# Antibody variants against a Nocardia DUF4254 protein

The target is a DUF4254 domain-containing protein from Nocardia: MSVAMMNEQPLFPNAEHLRRAFRGDAVALPLPGLADAASAMISVHHQRREALQQLHAPDALSANALRQAVREFTAAEAQLTTLATAIDQSVVRVLRSRPHVAGVWHTETVGSIVSRLAELWLNYLDSQTHEDAYRVARISDAYNCLVAELTTGRRLPPDM

The starting antibody Fv, numbered sequentially along each chain, is: VH: EVQLVQSGAEVKKPGSSVKVSCKASGYTQTGLFISWVRQAPGQGLEWMGEIDTVLGLIYYAQKFQGRVTITADESTSTAYMELSSLRSEDTAVYYCAREDYKGGIILDYWGQGTLVTVSS VL: NFMLTQPHSVSESPGKTVTISCTRSSGSIGDYSVQWYQQRPGSAPTTVIYRNDQRPSGVPDRFSGSIDSSSNSASLTISGLKTEDEADYYCQSGGDNGLTYVFGGGTKLTVL

All structures and binding effects here are predicted by computation, not measured in a laboratory.

## Around target E16, R19 and R23

Heavy D52 forms a salt bridge with target R19, near target E16. Light L99 rests against target E16 and H17, its backbone hydrogen-bonded to R20. Hypothetically, would heavy D52->T with light L99->R make binding worse or better?

Prediction: Far worse. No reliable pose emerges, and this variant cannot separate the mutations. The starting design remains the template, meaning the best so far.

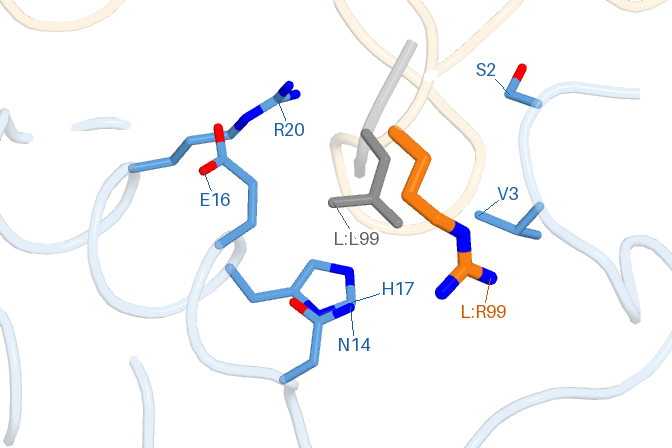
Light L99->R overlaid on the template's pose near target E16, H17 and R20, with the old side chain grey, the new orange and the target blue. Throughout, dashed lines are the polar contacts of just the one model drawn; the text counts only contacts that most of the models share.

Heavy E99 forms salt bridges with target R19 and R23. Does heavy E99->D favour or disfavour binding?

Prediction: It strongly disfavours binding, leaving the antibody's placement uncertain. Aspartate keeps the charge but probably lacks the reach to engage these arginines.

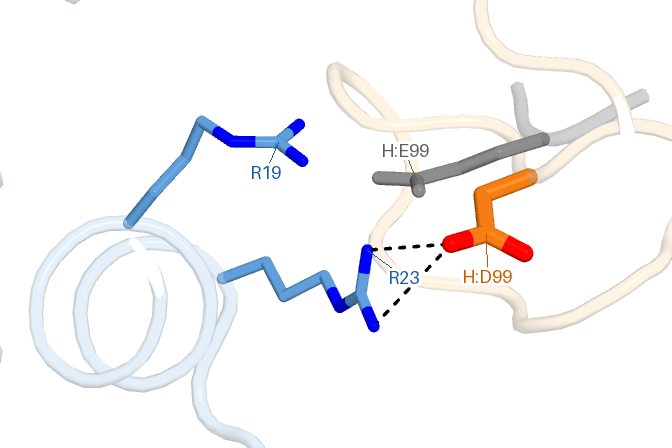
Heavy E99->D with target R19 and R23.

What verdict would you give heavy D52->T alone, which removes a charged partner of target R19?

Prediction: Unfavourable; binding falls sharply, with no dependable pose. The salt bridge apparently outweighs any repulsion from target E16. This mutation could explain the first variant without any contribution from light L99->R.

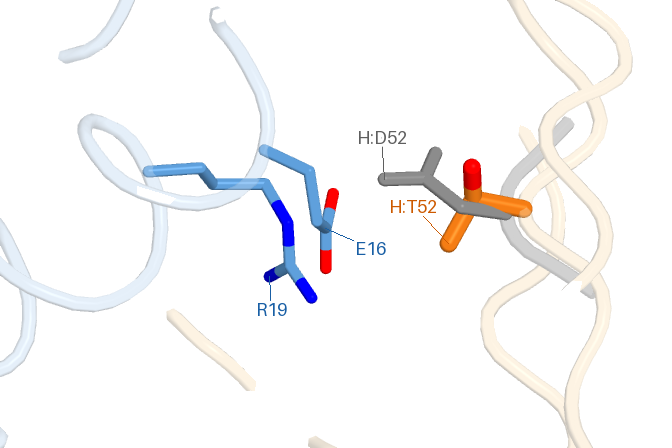
Heavy D52->T overlaid on the template's pose beside target E16 and R19.

Heavy G104 grazes target R23, and the backbone of light N97 hydrogen-bonds to target H17. In your view, is heavy G104->L with light N97->D a gain or a loss for binding?

Prediction: Seemingly a large loss. The modelled complex is too uncertain to show which mutation is responsible.

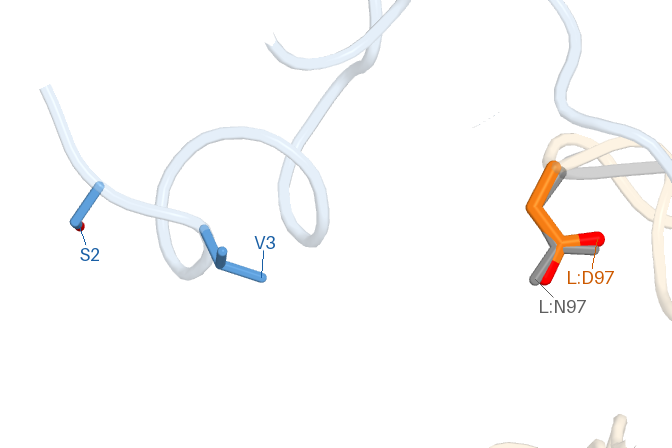
Light N97->D with target S2 and V3.

True or false: heavy G104->D alone, at the edge of target R23, would cost some binding?

Prediction: True, much binding is lost, and no clear pose remains despite the complementary charge. Since leucine also fares badly here, the loop may need glycine's small size or backbone freedom.

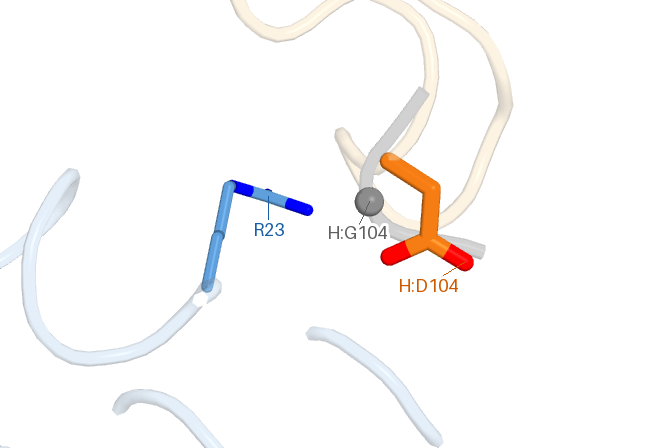
Heavy G104->D with target R23.

## The target's Y124 patch and H17 edge

Heavy V54 lies against target Y124 and V136, while light L99 contacts target E16, H17 and R20. Would heavy V54->P with light L99->Y make binding worse or better?

Prediction: Much worse, without a trustworthy pose. Proline might distort its loop, or tyrosine might crowd the interface.

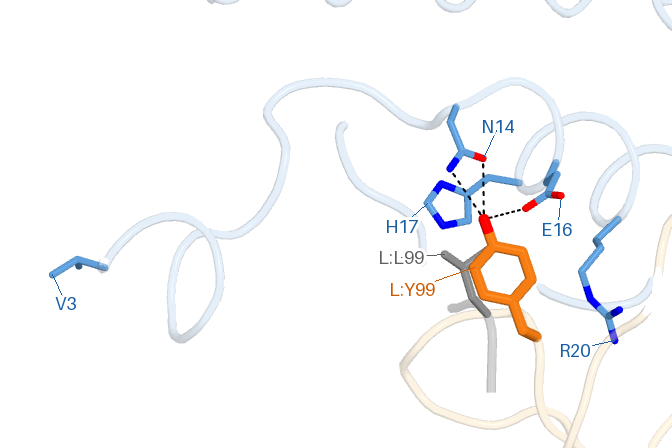
Light L99->Y near target E16, H17 and R20.

Light G94 has no lasting target contact, and light N97 bonds through its backbone to target H17. Does light G94->S with light N97->D favour or disfavour binding?

Prediction: It favours binding, and both mutations enter the template. Light S94 brushes target R20 and light D97 keeps the backbone bond, so the contacts hardly explain the gain. Tolerance of aspartate here suggests that heavy G104->L causes the loss in their earlier pairing.

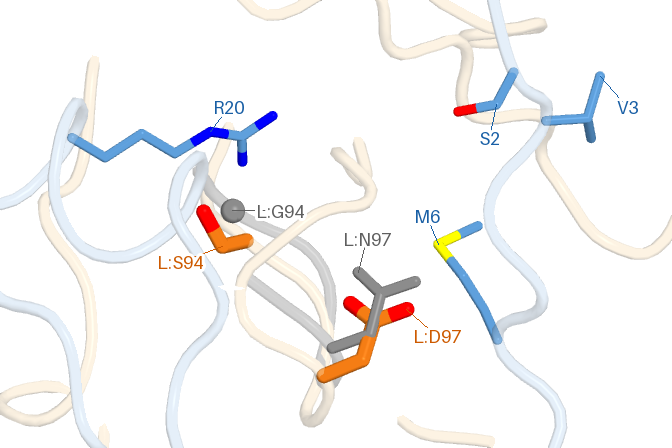
Light N97->D and G94->S with target S2, V3, M6 and R20.

Heavy Y101 hydrogen-bonds to target Y124 and Q128 and leans on Y124 and L125. What verdict would you give heavy Y101->M?

Prediction: Favourable; binding goes up, and the template takes this mutation. Methionine settles against target W121 and Y124. Heavy T30 gains hydrogen bonds to target Y124 and Q128, and light S33 to target A26, while heavy G31 loses its bond to target Y124. A flexible, nonpolar side chain may fit this aromatic patch better than a rigid ring.

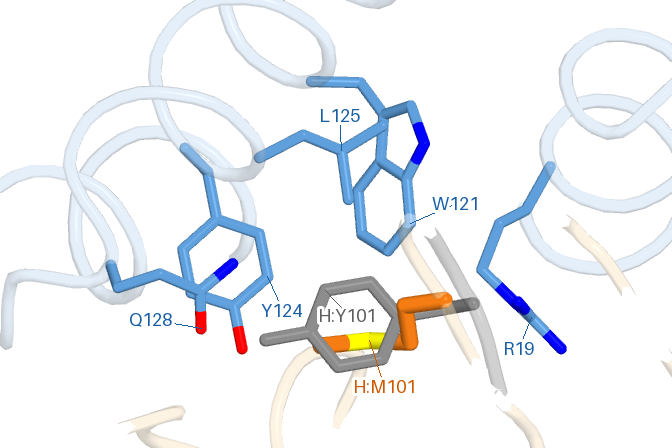
Heavy Y101->M among target W121, Y124, L125 and Q128.

## Along the target's G24 to A28 loop

Heavy E99 pairs with target R19 and R23, and light D31 meets target A28 through packing and a backbone hydrogen bond. Would you call heavy E99->M with light D31->F a gain or a loss?

Prediction: Seemingly a severe loss of binding, with no settled pose. Given the heavy E99->D result, losing the salt bridges is a likely cause, though the light mutation may contribute.

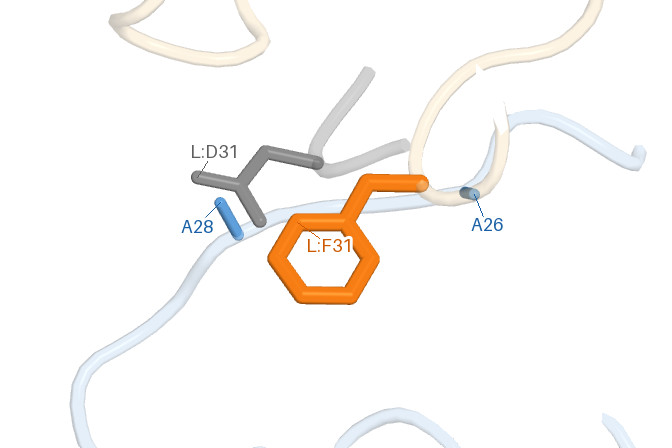
Light D31->F with target A26 and A28.

Light Y32 contacts target V27 and A28, and light S33 contacts target D25 and A26; both hydrogen-bond to the target backbone. True or false: light Y32->S with light S33->R would cost some binding?

Prediction: False; binding is roughly retained, and the template is unchanged. Light S32 only skims target A26, and light D31 loses its bond to target A28. Light R33 bonds to the target G24 backbone and lies along D25 and A26, perhaps compensating.

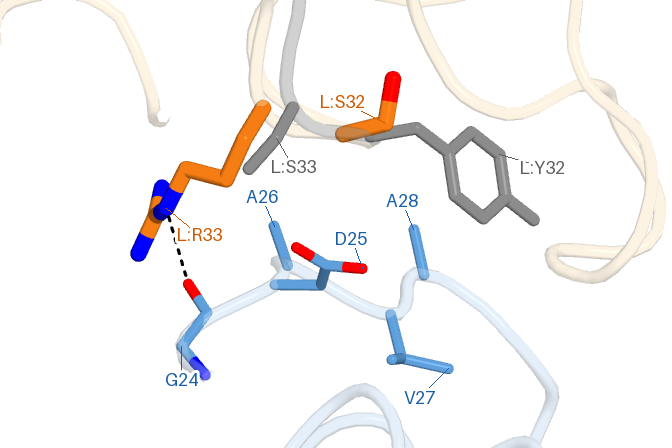
Light Y32->S and S33->R along target G24 to A28.

## The target's arginine cluster and its flanks

Heavy D52 pairs with target R19, and heavy L55 covers target A15, E16 and R19. Hypothetically, would heavy D52->E with heavy L55->V make binding worse or better?

Prediction: Far worse, with no convincing placement. The longer acid may misalign the salt bridge, or the shorter valine may leave a gap.

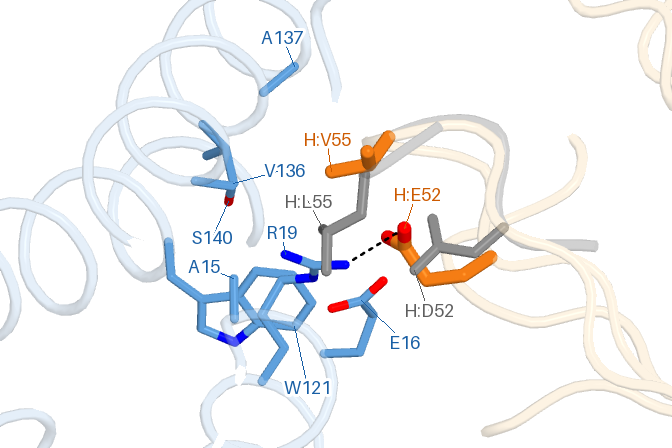
Heavy D52->E and L55->V near target A15, E16, R19 and W121.

Heavy L57 touches target E16, while light Y101 rests on target R20 and hydrogen-bonds to R23. Does heavy L57->W with light Y101->R favour or disfavour binding?

Prediction: It strongly disfavours binding. Heavy W57 scarcely reaches target N14, and light R101 sits close to target R20 and R23. Repulsion among these positive charges is plausible, although neither mutation is tested alone.

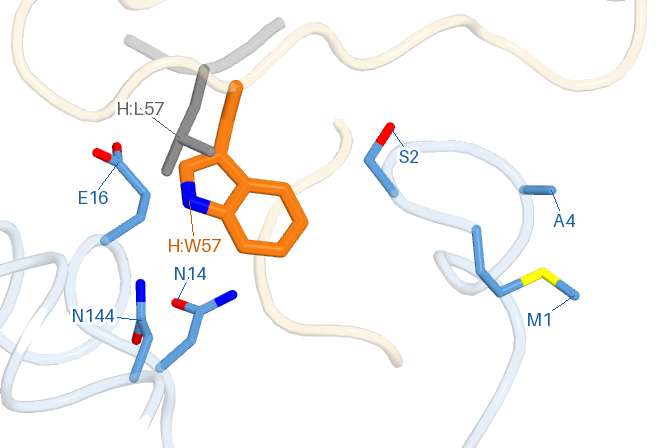
Heavy L57->W near target N14 and E16.

Heavy Q29 contacts target Q128, and heavy M101 sits against target W121 and Y124. What verdict would you give heavy Q29->F with heavy M101->F?

Prediction: Unfavourable; binding drops steeply and the pose is unresolved. This fits a preference for methionine over a ring at heavy 101, but heavy F29 could equally be responsible.

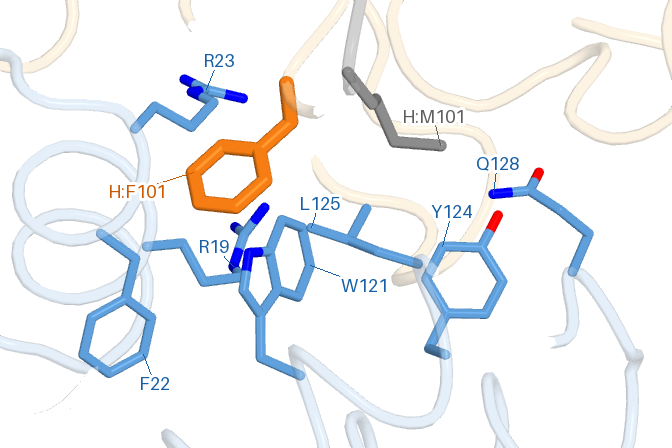
Heavy M101->F near target W121, Y124 and L125.

Light R51 hydrogen-bonds to the target R23 backbone and touches G24 and D25. Light D97 bonds through its backbone to target H17. Is light R51->Y with light D97->L a gain or a loss, in your view?

Prediction: Seemingly a major loss of binding, with no reliable structure to explain it. Tyrosine may lose arginine's hold on the target loop, or leucine may suit a polar site poorly.

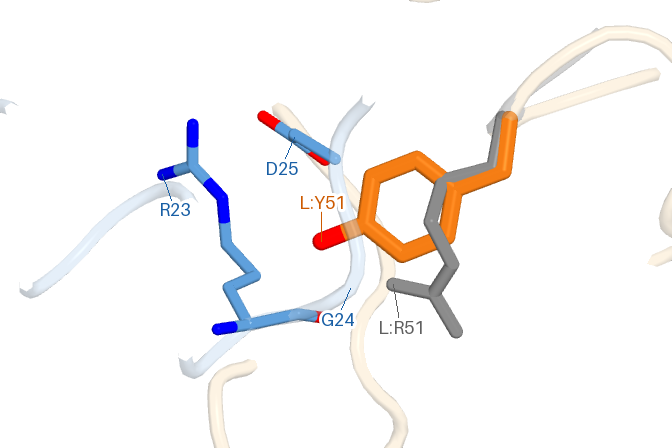
Light R51->Y overlaid on the template's pose beside target R23, G24 and D25.

Heavy F33 presses against target R19 and W121, and heavy L57 against target E16. True or false: heavy F33->E with heavy L57->A would cost some binding?

Prediction: False; it gains binding, and both mutations join the template. Heavy E33 forms salt bridges with target R20 and R23 despite nearby E16. Heavy A57 hardly meets target E16, and heavy V54 gains contact with target W121. The added charge pairing plausibly helps, but its effect cannot be separated from the alanine's.

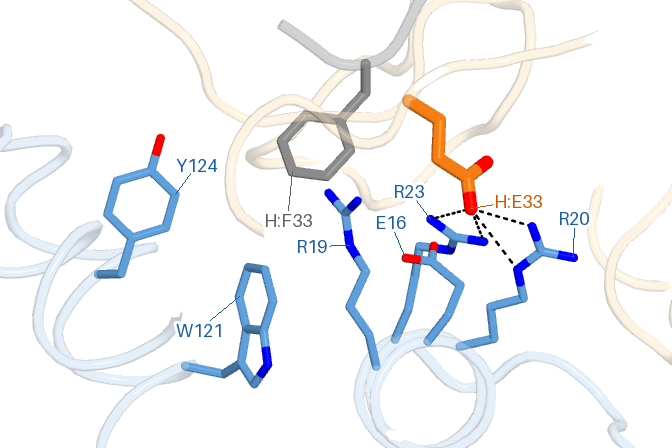
Heavy F33->E among target E16, R19, R20, R23 and W121.

Light D31 makes backbone hydrogen bonds with target V27 and A28, and light Y101 rests on target R20. Would light D31->R with light Y101->F make binding worse or better?

Prediction: Worse, so the template stands. Light F101 still meets target R20, but light R31 bonds only to the target A28 backbone. Heavy E33 trades target R20 for R19, and heavy V54 loses target W121 and A133. Weaker backbone pairing or the missing hydroxyl may shift the fit.

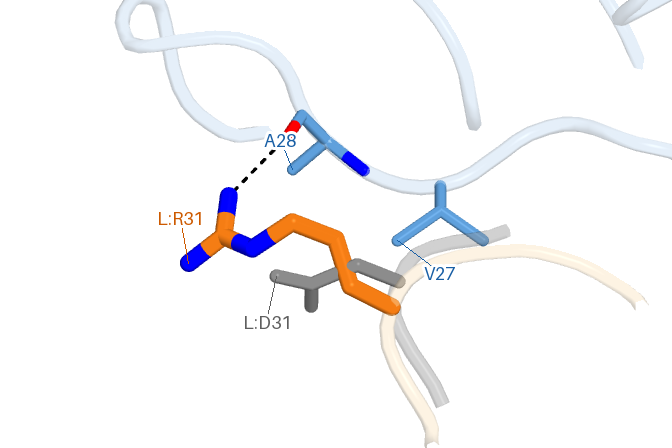
Light D31->R with target V27 and A28.

## The whole interface

The best design carries heavy F33->E, L57->A and Y101->M with light G94->S and N97->D, and is predicted to bind far better than the start.

Its sequence is: VH: EVQLVQSGAEVKKPGSSVKVSCKASGYTQTGLEISWVRQAPGQGLEWMGEIDTVLGAIYYAQKFQGRVTITADESTSTAYMELSSLRSEDTAVYYCAREDMKGGIILDYWGQGTLVTVSS VL: NFMLTQPHSVSESPGKTVTISCTRSSGSIGDYSVQWYQQRPGSAPTTVIYRNDQRPSGVPDRFSGSIDSSSNSASLTISGLKTEDEADYYCQSSGDDGLTYVFGGGTKLTVL

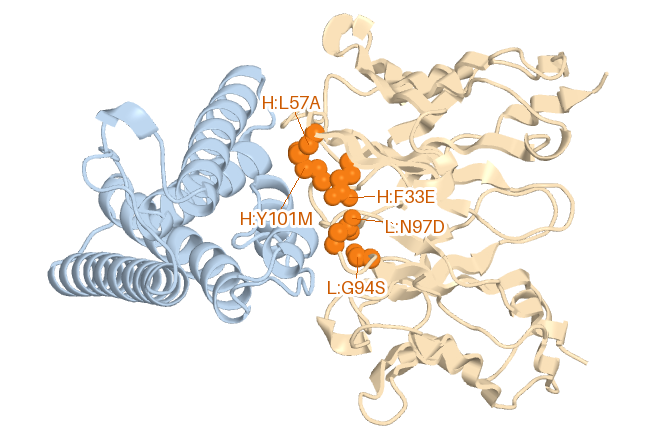
The final complex, with the target pale blue, the binder pale orange and side chains that differ from the start as orange spheres.

The predictions favour acids facing target R19, R20 and R23: aspartate at heavy 52 and glutamate at heavy 99 and probably 33, alongside the untested heavy E50. They also favour nonpolar contact around target W121 and Y124, supplied by heavy V54 and a flexible methionine at heavy 101. In the model, light R51 and light 31 to 33 hold the target backbone from R23 to A28, with some side-chain freedom at light 32 and 33, while the light 97 to 99 backbone bonds to target H17 and R20.

The clearest predicted costs come from shortening heavy E99, neutralising heavy D52 or replacing heavy G104. Paired mutations also caution, less firmly, against a positive charge at light 101 or giving up light R51.